# Fitting a minibinder to the helical face of sigma-70 region 2

The surface our binder covers is mostly helical, with a hydrophobic patch in the middle and charged side chains around the rim. It belongs to an RNA polymerase sigma-70 region 2 domain-containing protein from Micrococcales.

Target sequence: MSTDNEIIERSRESPGAFAEVFDRHARTVHRYAARRLDAGVADDVMSETFLVAFERRTAFDGSANALPWLLGIATNLIKKHAPLEARAWKGNFQC

Starting binder, 94 residues: DEEPERDRLKFIDSALRRIKSLPPDKAADVLFWLIAMAAGLDPEDFRDLVFRLADLAKPLGPDLLEEFRRFFKDEGDGEFFRKVERIFYFILRR

Computed backbone of the complex, before any changes:
């Protein structure tokens, strides 16, 4: 079983390989967005996260687990896709 | 429960809606990855996606076929690749 770094490196020459990164992490990224946004918007954030990740795959830092990187992208996108609901929590990330 | 295929379908559907607002060169890269994401889907889901992909290919122009061939030149799934290329060929010509 390949690490995320190995898959992402392979995706430089064979872009289809990036689909495995999606399969591994899509549910977690989606749940992350869905906790903060409505379901339809969460679907869009999940998709945009992986589009951005795909575009930036050559800049990936080589970590064996890509999830922190993906969640970082998703966090920035959640801020950009701040519907009326997101305005209520924009300055109040409860930890 | 086989969520990976459904997650891919949701992704592709959302990405297709966004690709129309991208510059043509970025739209082409995304389209190619969506084609790769579509590999292995059920034939019914694949058919619907093919029509959506063809619709996106029209505005990208005739250079798309050349870029498609270049992008997938070293891919090992030549059967799927050739099927998609044939569909683009038909749609782009008529």

Every structure and outcome here is a computer prediction of binding, and none is a measurement. Each mutant is built on the best design so far and compared with it. Mutations always refer to the binder.

## The hydrophobic patch

We begin in the binder's first helix with F11Y, where the phenylalanine lies against target F22, S47, F50 and L51. The mutant ranks far lower, with no reliable pose. The added hydroxyl probably finds neither room nor a partner in this greasy spot.

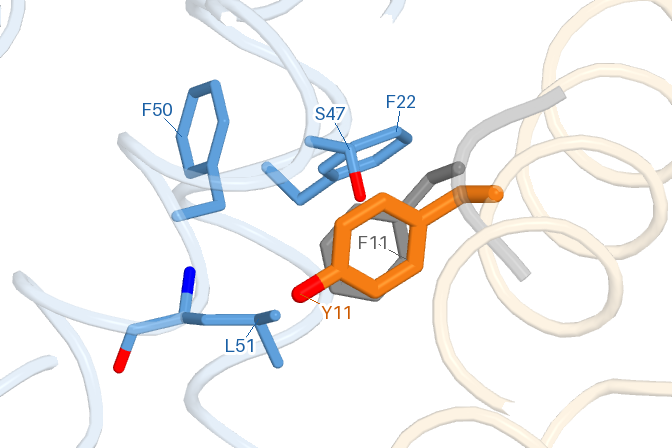
F11Y beside target F22, S47, F50 and L51, with the old side chain gray, the new one orange and target residues blue. The close-ups each come from a single predicted structure, whose polar contacts are dashed; the text follows the consensus of the predictions, so the two can differ.

Next come A15S and E75Y. The alanine rests on target L51, and the loop glutamate hydrogen-bonds to target S14. Predicted affinity decreases. The serine only grazes L51, while the tyrosine trades the hydrogen bond for contact with target G16. Either loss could be responsible.

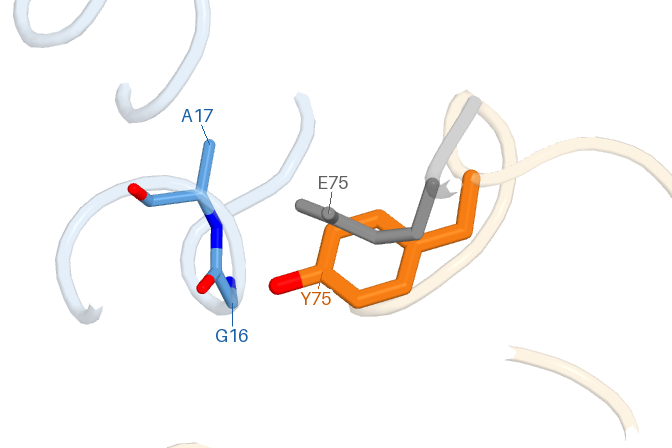
E75Y near target G16 and A17, with the old binder laid onto the new pose.

R8M with F11M replaces two side chains that touch target F22, the arginine also pairing with target D23. The modelled interface deteriorates sharply, leaving no trustworthy pose. Methionine offers neither a charge nor a flat ring, but we cannot separate the two effects.

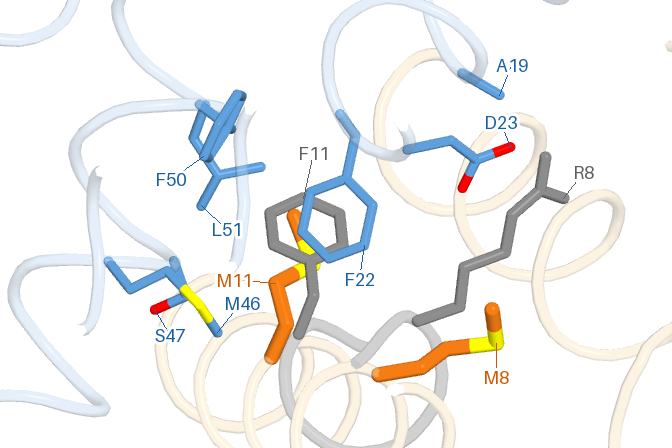
F11M and R8M near target F22, D23, F50 and L51.

A15V, on its own, enlarges the alanine against target L51. It ranks lower, and its placement is uncertain. Valine branches close to the backbone, which may crowd the site or strain the helix.

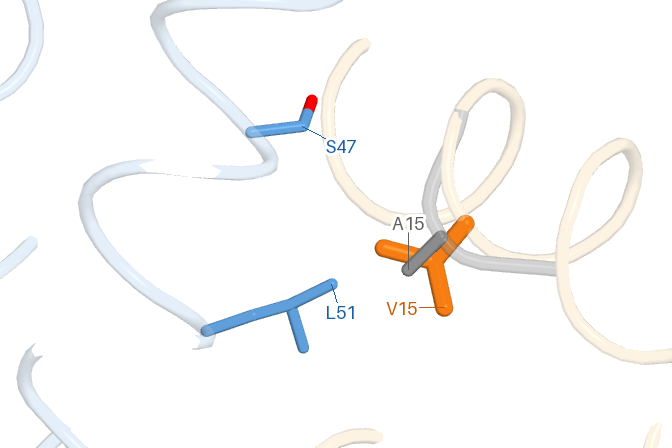
A15V beside target S47 and L51.

Now take V30L, P62A, K83A and R93A. Only the valine, in the second helix, has a steady contact, with target L51. Predicted affinity is essentially unchanged. Leucine keeps that contact, and binder W33 gains target F22 while binder A15 loses L51, perhaps an even trade.

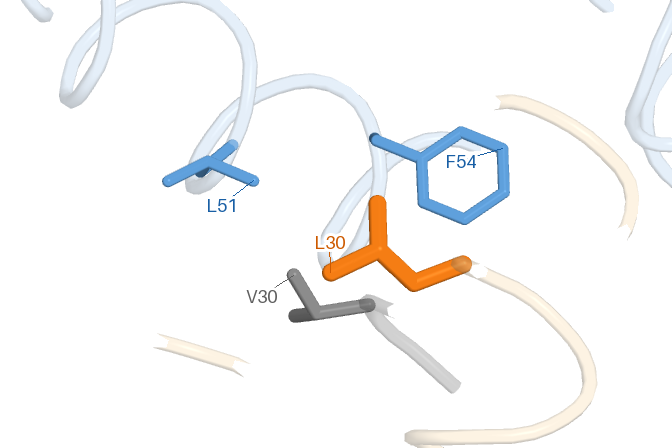
V30L beside target L51 and F54.

D29I changes a second-helix aspartate that just brushes target F54. The modelled interface deteriorates, with no dependable pose to explain why. Being near an aromatic ring evidently does not guarantee that a hydrophobic residue will suit.

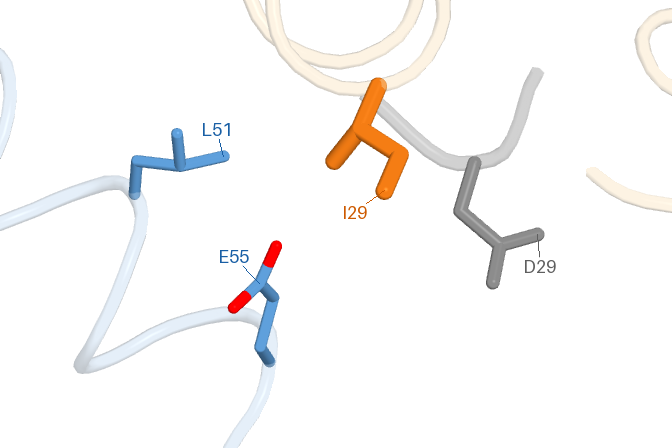
D29I near target L51 and E55.

Consider E3Q, R8K, M37F and F71G. E3 grazes target R27, R8 meets target F22 and D23, M37 covers target A19 and F22, and F71 touches target P15. This mutant ranks lower. F37 keeps the methionine's partners, but K8 retains only the salt bridge, and Q3 and G71 make no steady contact. The lost packing is a plausible cause.

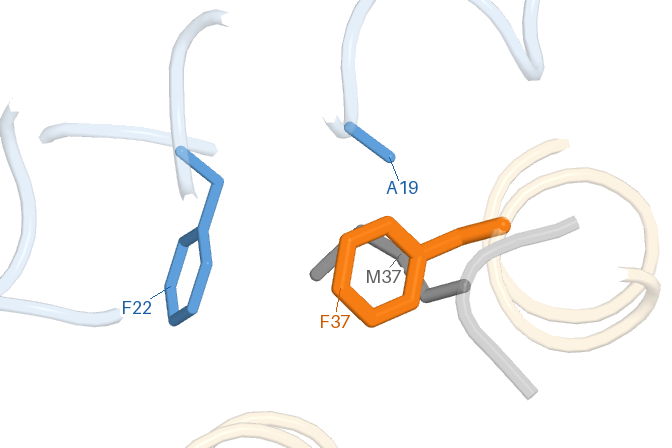
M37F beside target A19 and F22.

Another combination is A15L, R18K, D29M and M37F. A15 and R18 touch target L51, R18 also pairs with target E48, D29 skims target F54, and M37 lies on target A19 and F22. Predicted affinity decreases. The binder shifts: K18 pairs with target D44 and E48, and M29 reaches target L51 and E55, but binder F11 loses L51 and binder W33 loses target F50. The new contacts seem not to repay the disturbed center.

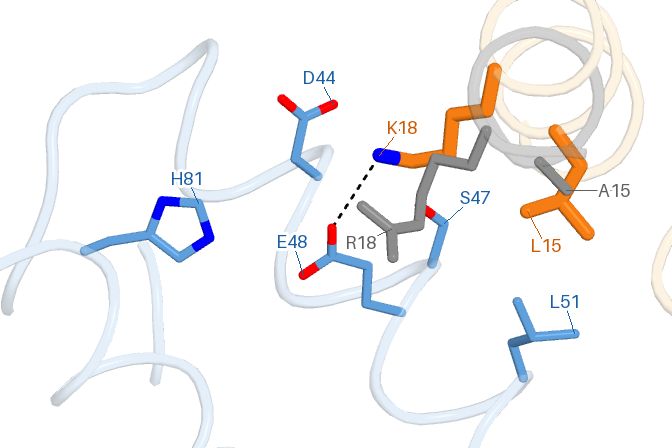
R18K and A15L near target D44, S47, E48 and L51.

## Along the first helix

D7L replaces an aspartate lying against target F22. The modelled interface improves, and this becomes the best design so far. Leucine keeps F22 and extends to target A26, R27 and H30. It likely fills a nonpolar stretch where burying a carboxylate is costly.

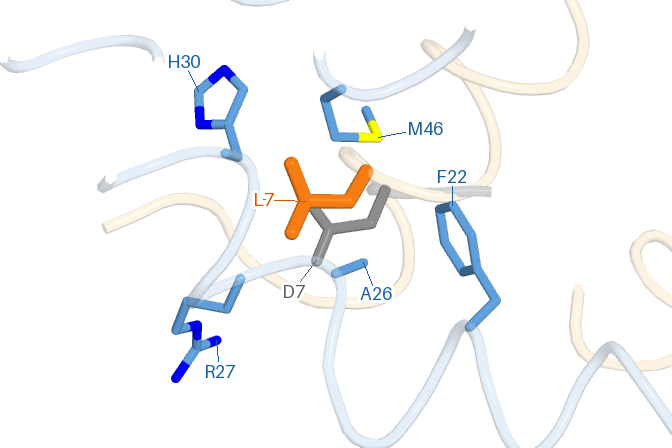
D7L among target F22, A26, R27, H30 and M46.

On that background come L9K and K10S. L9 has no steady target contact, while K10 forms a salt bridge with target D43. The mutant ranks higher, so both mutations stay. S10 lightly touches target D43 and S47, and binder R6 takes over the bridge, although binder L7 and R8 lose target F22. A smaller residue at 10 may let the helix settle, or the lysine at 9 may suit an exposed position.

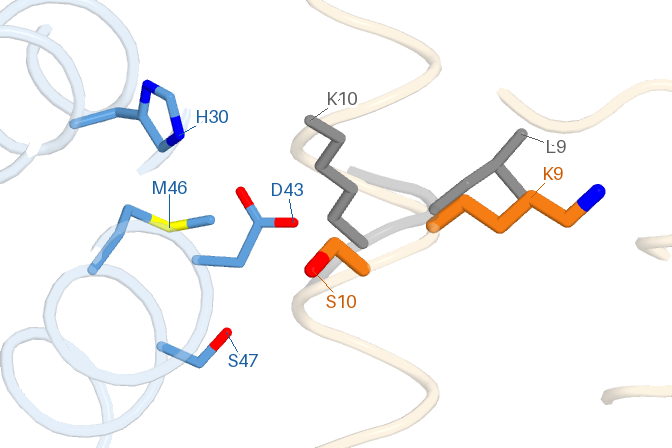
K10S and L9K with target H30, D43, M46 and S47.

R6H and F80I alter that arginine paired with target D43 and a phenylalanine with no steady target contact. Predicted affinity decreases. Histidine makes a hydrogen bond in place of the salt bridge, probably a weaker link, though I80 could also affect the binder's own fold.

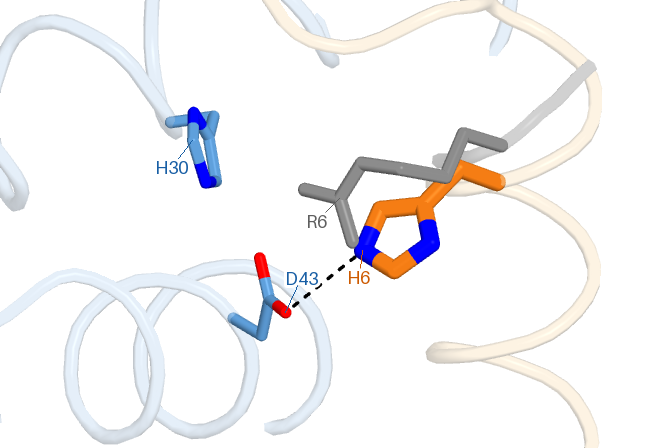
R6H near target H30 and D43.

Next are R6W, L7M, R8W and A15W. The arginines pair with target D43 and D23, L7 sits on target A26, R27, H30 and M46, and A15 touches target L51. The modelled interface deteriorates. W8 and W15 find new packing and hydrogen bonds, but the pose moves, both salt bridges go, and binder F11 leaves L51. The extra bulk may displace the helix.

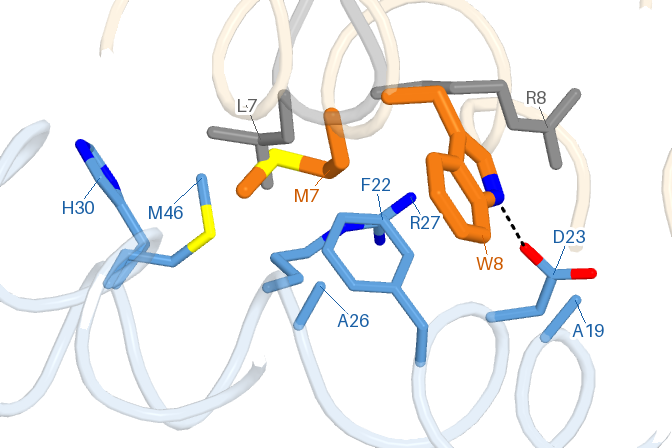
L7M and R8W near target A19, F22, D23, R27 and H30.

R6K, F11Y, S14L and R18V span the helix. R6 pairs with target D43, F11 occupies the hydrophobic patch, S14 brushes target S47 and L51, and R18 meets target L51 and E55. The mutant ranks far lower and has no credible pose. F11Y was enough for such a drop earlier, so we learn little about its companions.

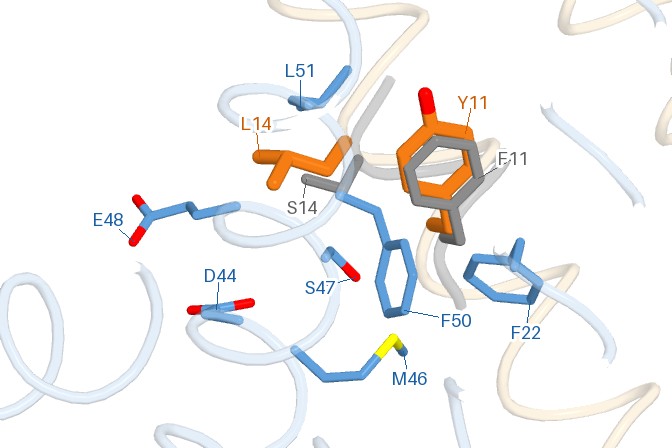
F11Y and S14L near target F22, S47, F50 and L51.

## The second helix and the rim

Now we combine P4D, F32E, W33F and E75D. P4 touches target R27, F32 touches target P15, W33 spans target F18, A19, F50, L51 and F54, and E75 by now has no steady partner. Predicted affinity increases, and all four are carried forward. D4 forms a salt bridge with R27, E32 stays on P15, and F33 keeps F18, A19 and F54. Binder S10 and F11 gain hydrogen bonds to target S47. The smaller ring may allow a closer fit, but no mutation is tested alone.

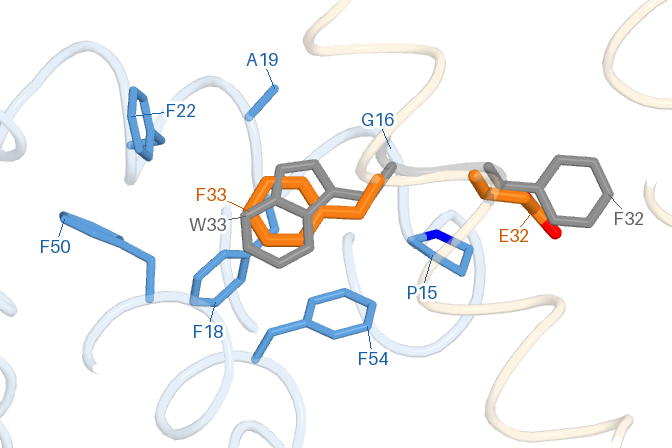
W33F and F32E near target P15, F18, A19, F50 and F54.

D4N, F11W, S14A and F33P change the aspartate paired with target R27, both phenylalanines on the patch, and the serine skimming target S47 and L51. The modelled interface deteriorates severely. W11 keeps the old contacts, but N4 loses the salt bridge and P33 leaves target F18 and A19. Binder D29 also loses its contacts, including a bridge it has acquired to target R57. Proline may distort the second helix, though the others could contribute.

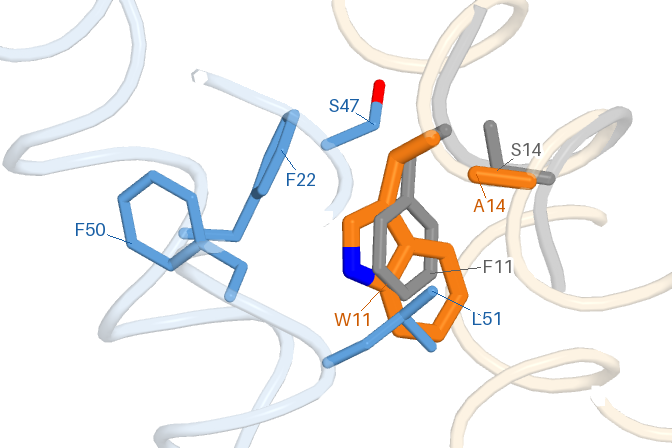
F11W and S14A beside target F22, S47, F50 and L51.

V30L returns, this time with M37V. Here V30 touches target F54, and M37 covers target A19 and F22. The mutant ranks higher and becomes the best design so far. L30 reaches both target L51 and F54, while V37 keeps the methionine's partners. Since the earlier mutant containing V30L made no headway, the gain may come from the compact valine or from the leucine's changed surroundings.

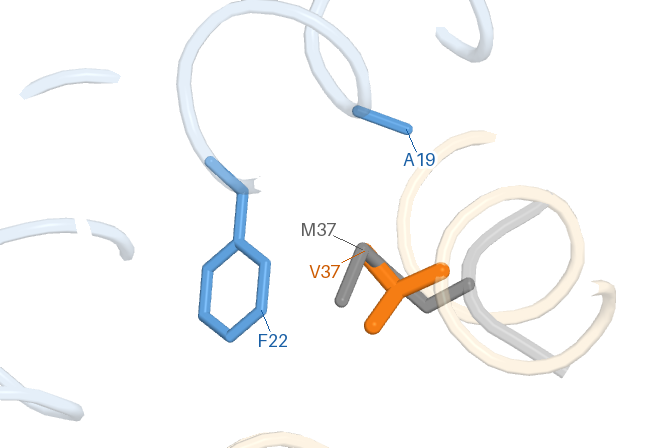
M37V beside target A19 and F22.

R69K changes a fourth-helix residue with no steady target contact. Predicted affinity stays about level, and we retain arginine. Lysine keeps the charge and likewise finds no partner.

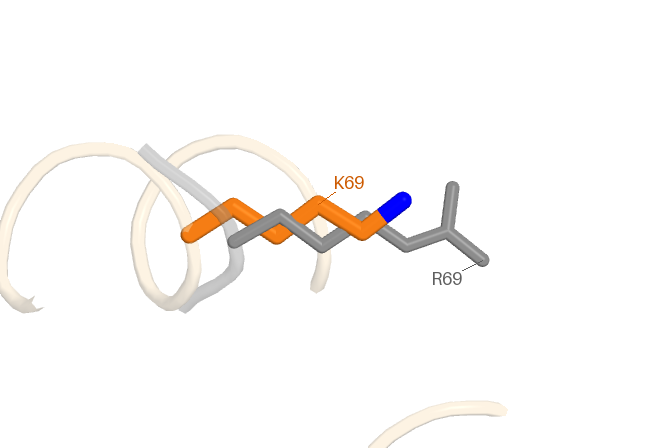
R69K, with the old binder laid onto the new pose and no target residue close enough to draw.

Then come R8K, D29L, F33V and A36V. R8 pairs with target D23, D29 touches target P15 and F54 and pairs with target R57, F33 covers target F18, A19, F22 and F54, and A36 rests on target G16. The mutant ranks lower. Both salt bridges disappear and V33 loses F22, which probably outweighs small gains such as V36 reaching A19.

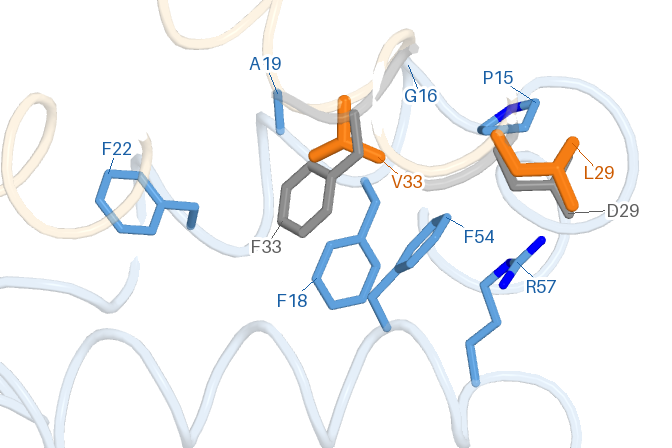
F33V and D29L near target P15, F18, F22, F54 and R57.

D29E lengthens the acid that meets target P15, F54 and R57. The modelled interface is much the same, so aspartate stays. Glutamate preserves those contacts, suggesting that charge matters more here than length.

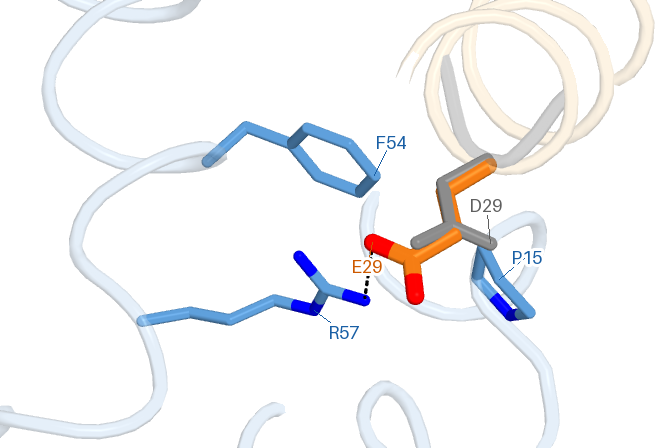
D29E beside target P15, F54 and R57.

## The whole interface

The best design overall carries P4D, D7L, L9K, K10S, V30L, F32E, W33F, M37V and E75D. It ranks far higher than the start, and its interface is predicted with confidence.

Final binder: DEEDERLRKSFIDSALRRIKSLPPDKAADLLEFLIAVAAGLDPEDFRDLVFRLADLAKPLGPDLLEEFRRFFKDDGDGEFFRKVERIFYFILRR

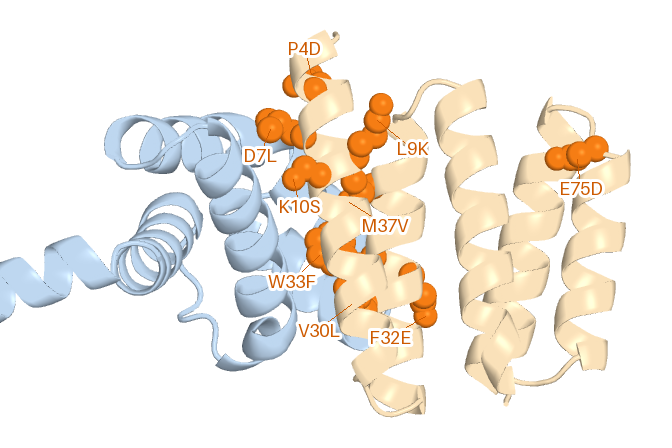
The final complex, with the target pale blue, the binder pale orange and side chains that differ from the start as orange spheres.

What does this target want? The predictions favor phenylalanine at binder position 11, against target F22, S47, F50 and L51, and leucine at 7, against target R27, H30 and M46. The second helix completes the hydrophobic cover with L30, F33 and V37, while binder S10 hydrogen-bonds to target S47, although these four were adopted only in combinations.

Around the rim, the predictions favor complementary charges: binder R6, R8 and R18 facing target D43, D23 and E55, binder D4 facing target R27, and either acid at 29 facing target R57.

They argue against tyrosine at 11 and valine at 15. With less certainty, they also disfavor other replacements at those positions, hydrophobic residues at 29, proline at 33, and bulk that gains peripheral contacts while pulling binder F11 off target L51.